Biochemist: The target is a cyclophilin-like domain-containing protein from Lactobacillaceae, possibly just one domain of it: MKKISIEVQGKLYLAELEESKVSNEIQEQLPLNLKLNRSGSNEYYNSLPKSIKATANGTSHVQPGYIYYFAGSNAFSLNFADLNISPYSVIEIGRIVDSSLIEVLINGPETIDIKITLL

The starting design is a 94-residue helical minibinder: SERRRLRREAERVLRLLRREIRRSRRALRRSNGAGAEEARRRLELAEAIHGRIRLDLGNLDEDDEADAERRAEALADQIRIFREHMPDLAEQLQ

Predicted starting complex, target first:
Amino acid sequence: MKKISIEVQGKLYLAELEESKVSNEIQEQLPLNLKLNRSGSNEYYNSLPKSIKATANGTSHVQPGYIYYFAGSNAFSLNFADLNISPYSVIEIGRIVDSSLIEVLINGPETIDIKITLL
Amino acid sequence: SERRRLRREAERVLRLLRREIRRSRRALRRSNGAGAEEARRRLELAEAIHGRIRLDLGNLDEDDEADAERRAEALADQIRIFREHMPDLAEQLQ
């Protein structure tokens, strides 16, 4: 696991990215500033600036506190709830370590600005 | 143009999905047992499709980058998934 910080509303939260081919391509784009949109009852997400060439097996069952990549829209996602998103599948790329960020996301506004930095 | 037609179709699909999400949320609050499970599955499906279409529609409008054709294909794929998995709502696009 590779340590990262996620800055939201001026506060820094610890998270981790996996050392996989998909995750490594995402890490090559760091640092990132993203405006994430709240979607459904489970996530904040938006597309990455560069495409990912690697692929991996995914899951349709997303879990709170996990970080996902959706290949169909080249999207980075912070997930904060359990959901079955079938027929879609997403690739796990990491997790939130500071669980207080999960509560920030659950109660958060329609959009958030985040900055993602390798530690 | 094909891009303009795709945008209009995506916007119509999003309106149908927002309505269905509201309906499913109400049904979930009022249901027990099997009814709640059905409403939950319907809600989960509608939310998943809505999120993907909303993202791809937003990306369609962003700029003139070399990836414009790929972004349009992504949106078209999401609309196809909507038609396949919510055929009752898809009939309302006619």

Where do they meet?

Structural biologist: The binder's second and third helices cover a patch of target strands and loops, including Y45, F70, S73, I85 and Y88. All structures and binding effects here are model predictions, and experiments might show something different.

Biochemist: With the starting design as the current lead, what does L to R at position 55 do?

Structural biologist: The modelled interaction gets much weaker. The binder's L55, on helix 2, rests against target Y45, N46 and S73. Arginine trades S73 for N37, and binder N59 gains a hydrogen bond to target N46. A long, charged side chain may fit poorly among these uncharged neighbours.

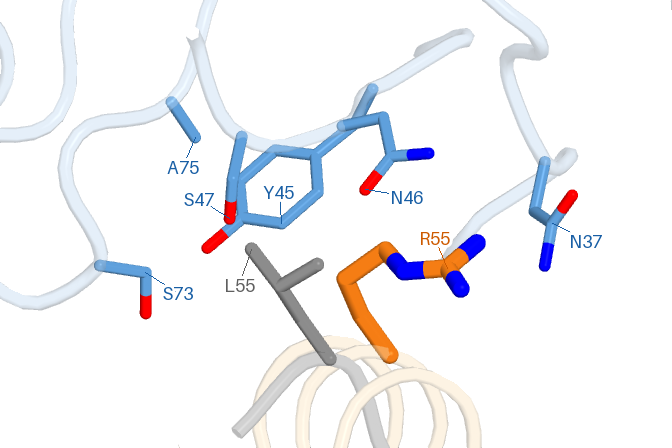
L to R at position 55 near target Y45, N46 and S73, with the old side chain gray, the new one orange and target residues blue. Dashes in these pictures mark polar contacts in a single prediction; the description keeps to bonds found in a majority of the models.

Biochemist: What about R to K at position 25 with I to A at position 81?

Structural biologist: Predicted binding is far weaker. Lysine loses the faint contact from helix 1 to target S41. On helix 3, isoleucine lies against target Y88, which alanine hardly reaches. I suspect that lost hydrophobic contact, though the mutations aren't separated.

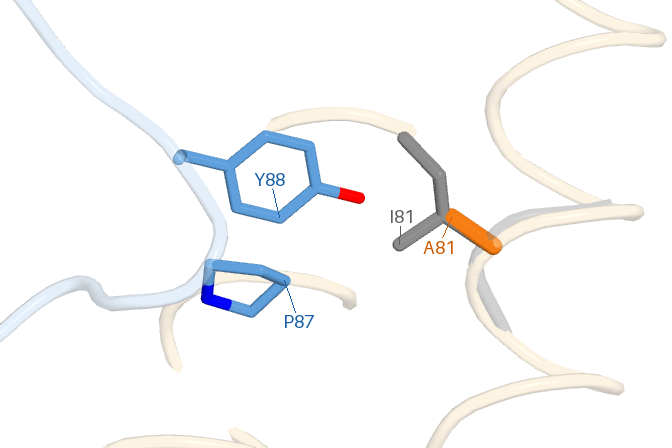
I to A at position 81, beside target P87 and Y88.

Biochemist: And I to F at position 49 with R to Y at position 52?

Structural biologist: That pair is computed to be very unfavorable. Phenylalanine adds target P87 to its Y88 contact. Tyrosine keeps target F70 and Y88 and adds Y45, but replaces the salt bridge to E43 with a hydrogen bond. Meanwhile, binder Q78 and I81 stop packing against target Y88, and binder A48 leaves target I85. The new rings may crowd out their neighbours.

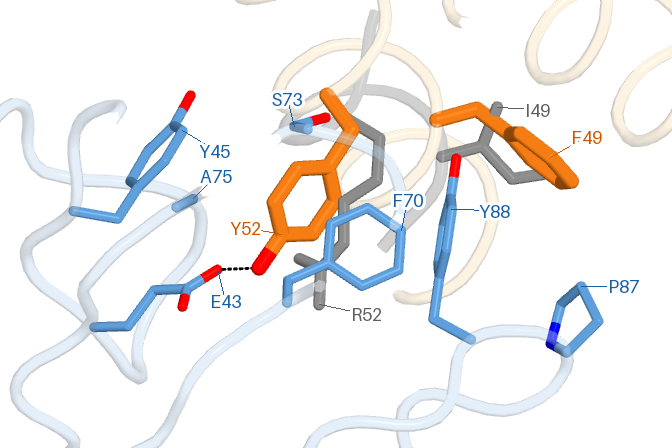
R to Y at position 52 and I to F at position 49, near target E43, F70 and Y88.

Biochemist: How about G to F at position 51 plus D to I at position 67?

Structural biologist: Predicted binding is much weaker, and no reliable bound arrangement emerges. Binder G51 hydrogen-bonds through its backbone to target Y45, while D67 has no lasting contact. Such a close approach plausibly leaves no room for a ring, but that is an inference from a double mutant.

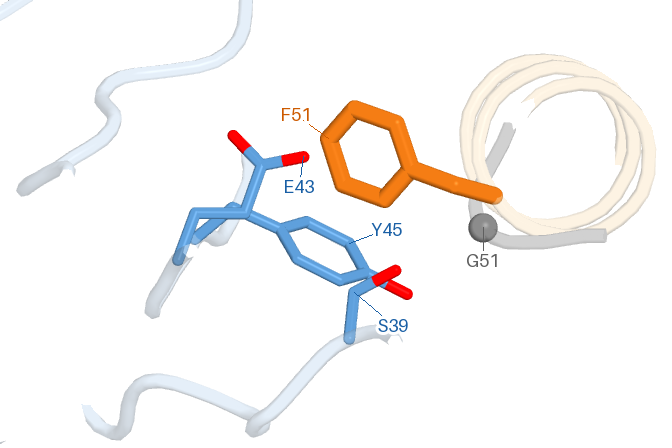
G to F at position 51, near target S39, E43 and Y45.

Biochemist: What happens with Q to M at position 78?

Structural biologist: The modelled interaction weakens sharply, leaving the binder's placement uncertain. Its Q78, on helix 3, both lies against target Y88 and hydrogen-bonds to it. Methionine is similar in size but lacks the amide, suggesting that the polar bond matters.

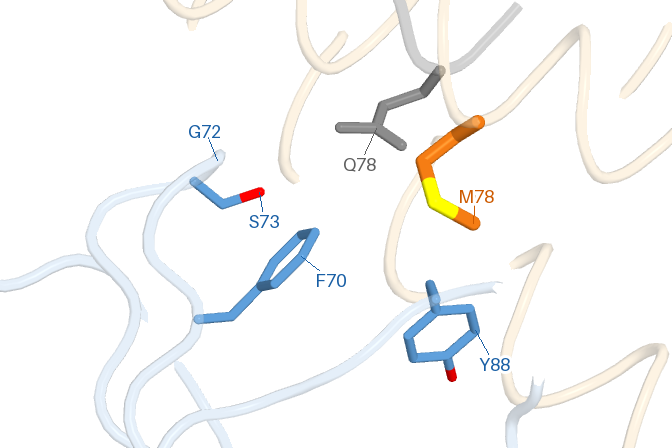
Q to M at position 78, near target F70, S73 and Y88.

Biochemist: Take L to S at position 45 with N to G at position 59.

Structural biologist: Together they are computed to be strongly unfavorable. Leucine only grazes target S86 and P87, whereas serine hydrogen-bonds to the S86 backbone. Glycine loses asparagine's light contacts with target N46, S47 and S73, though binder R71 gains a bond to S47. The contacts don't explain so large a drop; helix 2 may be less stable.

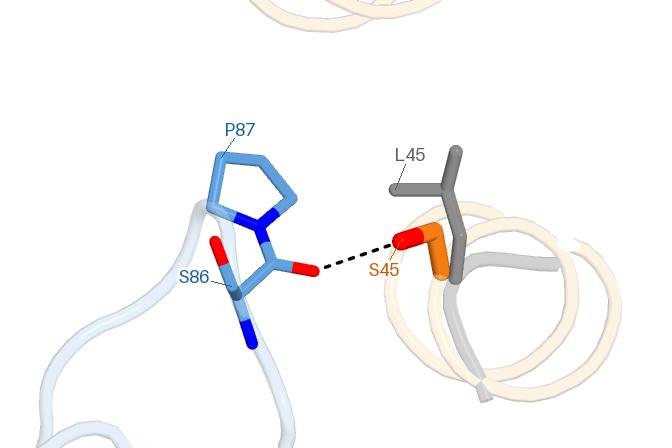
L to S at position 45, beside target S86 and P87.

Biochemist: And L to I at position 55 with D to Q at position 56?

Structural biologist: Predicted binding is far weaker, with no dependable model of the complex. Isoleucine branches near the backbone and could disturb leucine's fit against target Y45, while glutamine could disrupt aspartate's hydrogen bond to target S73. Either might be responsible.

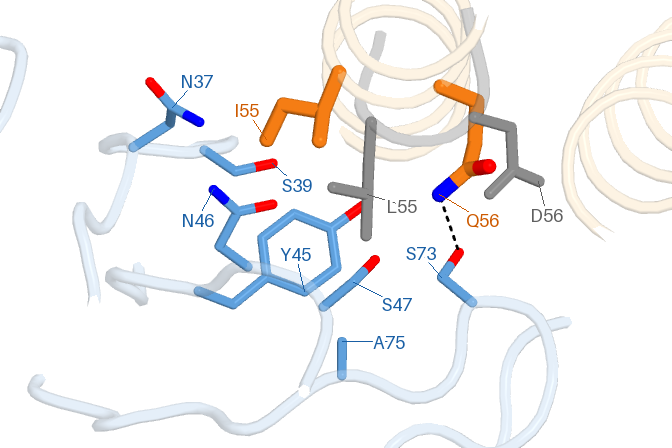
L to I at position 55 and D to Q at position 56, near target Y45, N46 and S73.

Biochemist: What does L to N at position 55 give?

Structural biologist: Predicted binding is about the same, so the current lead stays. Asparagine keeps target Y45, gives up packing against N46 and S73, and hydrogen-bonds to N37. Binder N59 also bonds to target N46. Given the arginine result, this position seems to tolerate polarity in a compact, neutral side chain.

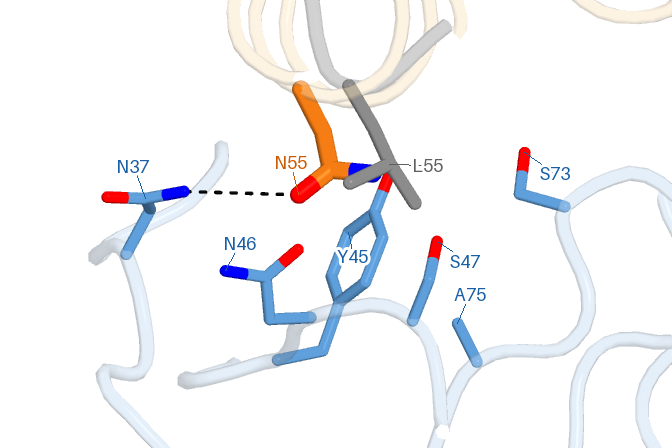
L to N at position 55, near target N37, Y45 and N46.

Biochemist: How do R to H at position 71 and I to V at position 81 fare?

Structural biologist: The modelled interaction gets stronger, and this mutant becomes the current lead. Histidine brushes target S47 and S73, where arginine has no stable contact. Valine keeps target Y88 and adds P87, a suitable surface for a small hydrophobic group. Binder N59 also hydrogen-bonds to target N46. Neither mutation can take the credit alone.

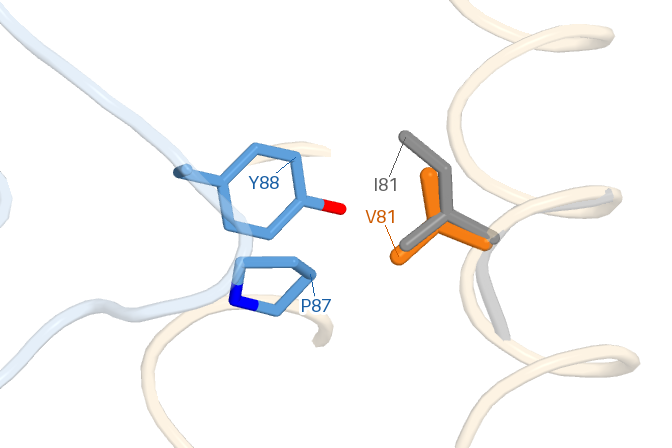
I to V at position 81, beside target P87 and Y88.

Biochemist: On that background, what about A to T at position 48?

Structural biologist: It is computed to be highly unfavorable. Threonine meets target I85 and Y88 just as alanine does, while binder E44 loses target N84. The contacts say little about why. Perhaps a hydroxyl suits this hydrophobic spot poorly, or threonine's branching strains helix 2.

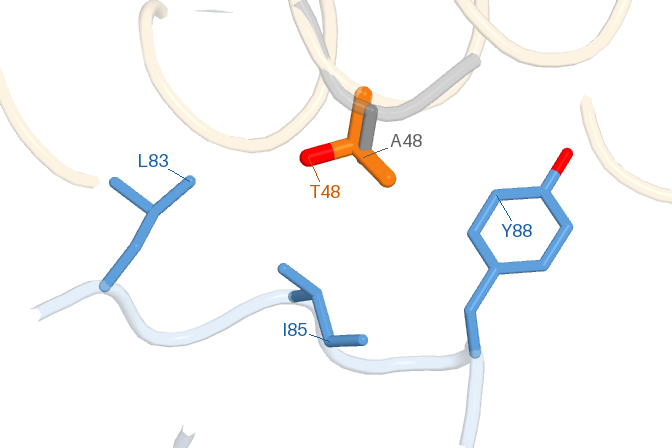
A to T at position 48, near target L83, I85 and Y88.

Biochemist: And D to L at position 67?

Structural biologist: Predicted binding is stronger, so the leucine joins H71 and V81 in the current lead. Aspartate only skims target P49, but leucine packs against it, a natural pairing with proline's nonpolar ring. Nearby on helix 3, binder R70 gains a hydrogen bond to the target's A71 backbone and packs against N74, which may contribute.

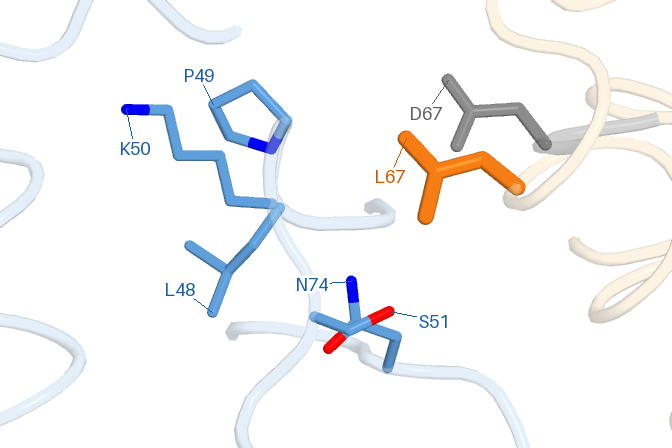
D to L at position 67, near target P49, S51 and N74.

Biochemist: What comes of A to L at position 48 with R to K at position 54?

Structural biologist: The modelled interaction is essentially unchanged, and the pair isn't kept. Leucine retains target I85 and Y88. Lysine loses arginine's salt bridge to target E110 and its hydrogen bond to the R38 backbone, and binder E44 leaves target N84. Possibly in compensation, binder R52 hydrogen-bonds to target Y45 and regains the E43 salt bridge, which the current lead lacks.

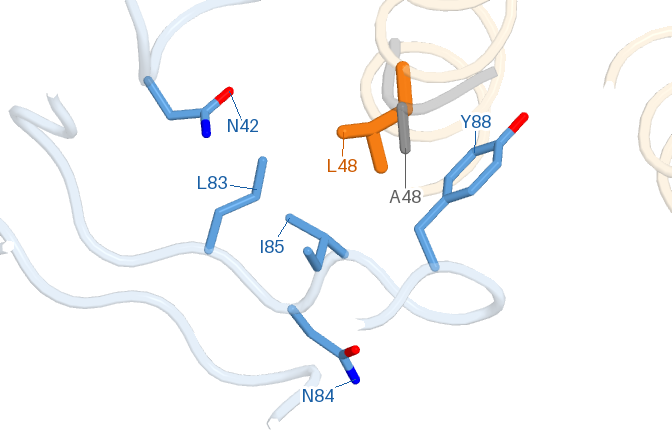
A to L at position 48, near target N84, I85 and Y88.

Biochemist: And A to L at position 48 by itself?

Structural biologist: Again predicted binding holds level, and alanine stays. Leucine meets target I85 and Y88, with the same gains at binder R52 and the same loss at E44. So lysine at 54 apparently costs little in that setting. Threonine's problem at 48 also looks more like polarity or branching than size or the lost target N84 contact.

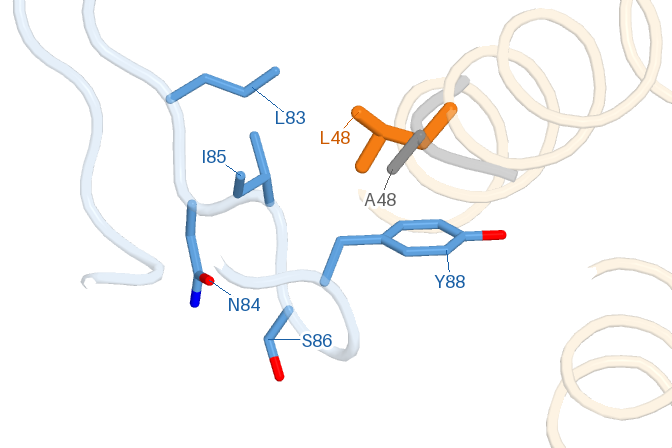
A to L at position 48 alone, near target L83, I85 and Y88.

Biochemist: What about R to K at position 54 with N to Q at position 59?

Structural biologist: Here the modelled interaction gets weaker. Lysine gives up the bonds to target R38 and E110, and the longer glutamine loses the hydrogen bond to target N46. Binder L67 also leaves target P49, and binder H71 loses a bond to target S47. Since lysine is tolerated alongside leucine at 48, I lean toward glutamine as the cause, but the backgrounds differ.

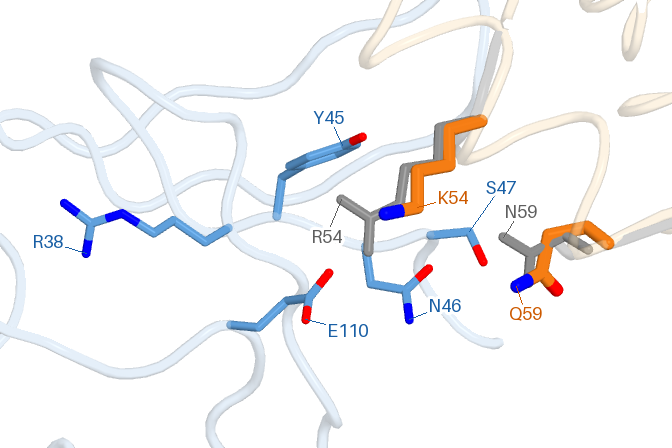
R to K at position 54 and N to Q at position 59, near target R38, N46 and E110.

Biochemist: How does R to W at position 70 do?

Structural biologist: That mutation is computed to be unfavorable. Binder R70 hydrogen-bonds to target S51, Y69, N74 and the A71 backbone. Tryptophan lies against S51 and N74 and bonds to the G72 backbone, but its indole probably cannot replace the network that arginine's guanidinium supports.

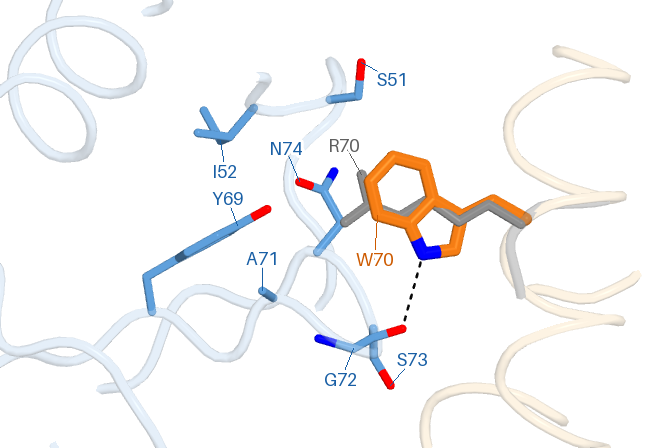
R to W at position 70, near target S51, Y69, A71 and N74.

Biochemist: And E to P at position 65?

Structural biologist: There is no appreciable change in predicted binding, and it isn't adopted. Neither side chain keeps contact with the target. Proline often disrupts helices, but may be tolerated this near the start of helix 3.

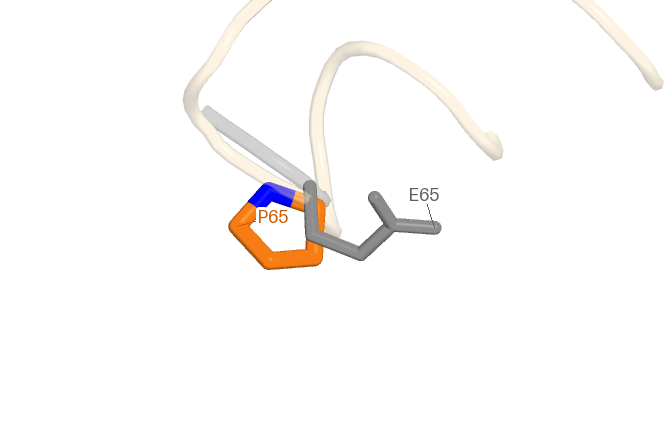
E to P at position 65, with no target residue close enough to be drawn.

Biochemist: What about R to F at position 52 with R to Q at position 54?

Structural biologist: Predicted binding is weaker. Phenylalanine preserves the packing against target F70 and Y88, and binder L55 picks up target S73. Glutamine, however, loses the bonds to target R38 and E110. Lysine can lose those without a net penalty, so the ring at 52 or the reduced positive charge may matter too.

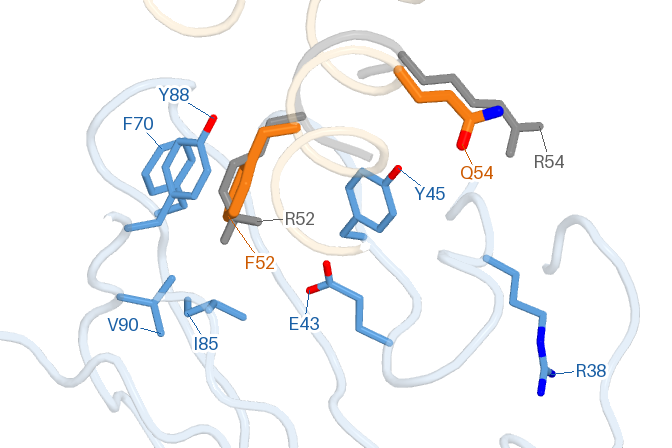
R to F at position 52 and R to Q at position 54, near target R38, F70 and Y88.

Biochemist: Take E to D at position 47 with Q to M at position 78.

Structural biologist: The modelled interaction becomes much weaker. The shorter aspartate touches target G40 but loses glutamate's hydrogen bond to S41. Methionine still lies against target Y88, without glutamine's bonds to it and S73. Binder E44, A48 and L67 lose contacts too, although R52 regains its salt bridge. Methionine's earlier result alone makes it the likelier cause.

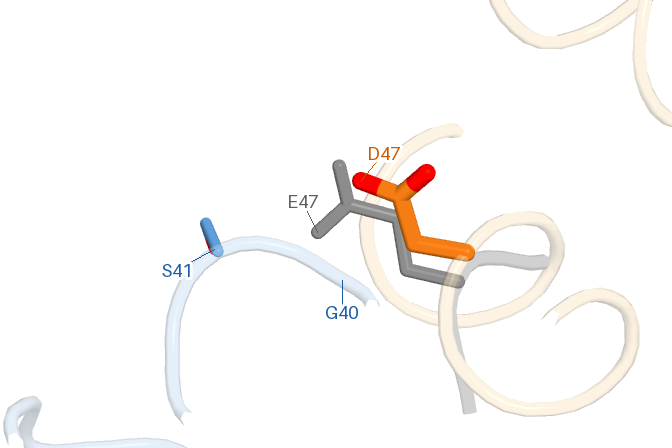
E to D at position 47, beside target G40 and S41.

Biochemist: And E to R at position 44 with A to F at position 48?

Structural biologist: This combination is computed to be unfavorable. Arginine keeps target L83 but swaps N84 for S41, while phenylalanine retains I85 and Y88. Binder R52 gains bonds to target E43 and Y45, but binder N59 loses its bond to target N46. The charge reversal or the ring's bulk could be responsible.

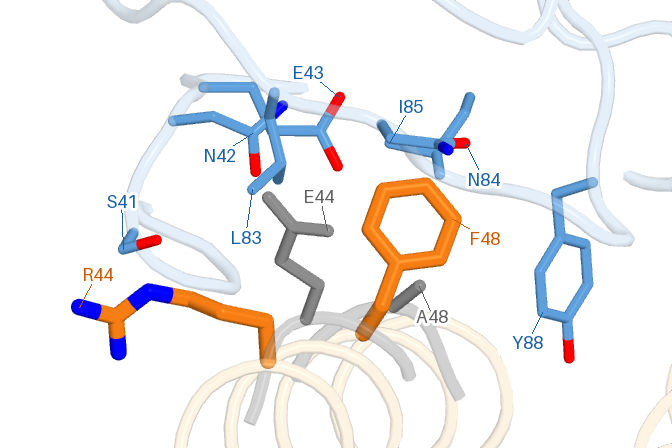
A to F at position 48 and E to R at position 44, near target L83, I85 and Y88.

Biochemist: Which design comes out best overall?

Structural biologist: The one carrying D to L at position 67, R to H at position 71 and I to V at position 81, all on helix 3. Its predicted binding is much stronger than the starting design's, and its interface is modelled with confidence.

Its sequence is: SERRRLRREAERVLRLLRREIRRSRRALRRSNGAGAEEARRRLELAEAIHGRIRLDLGNLDEDDEALAERHAEALADQIRVFREHMPDLAEQLQ

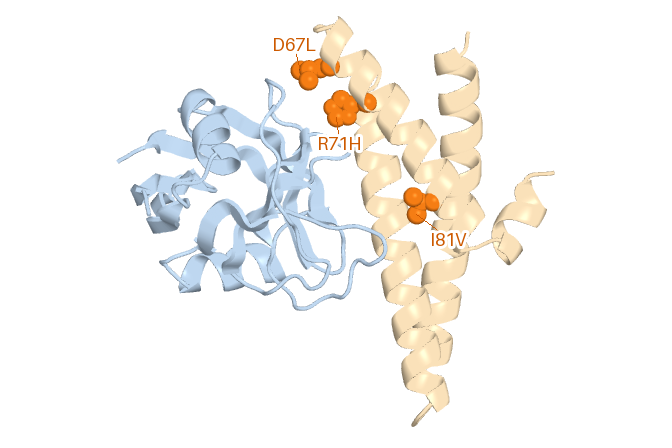
The final complex, with the target pale blue, the binder pale orange and side chains that differ from the start as orange spheres.

Biochemist: So what does this target want from a binder?

Structural biologist: The predictions favor modestly sized nonpolar side chains around target I85, P87 and Y88: alanine or leucine at binder position 48, isoleucine at 49 and valine at 81. They also favor leucine at 67 against target P49, and leucine or asparagine at 55 against target Y45.

Among the binder's polar residues, the clearest preferences are Q78, bonding to target S73 and Y88, and R70, bonding around target N74. Its G51, R52, D56, N59 and H71 look worth keeping, though the evidence comes from paired mutations. Binder R54 pairs with target E110 but appears replaceable in at least one setting.

The predictions disfavor threonine at binder position 48, arginine at 55, tryptophan at 70 and methionine at 78. More tentatively, they argue against alanine at 81 and aromatic rings at 48, 49, 51 and 52, where helix 2 lies close to the target.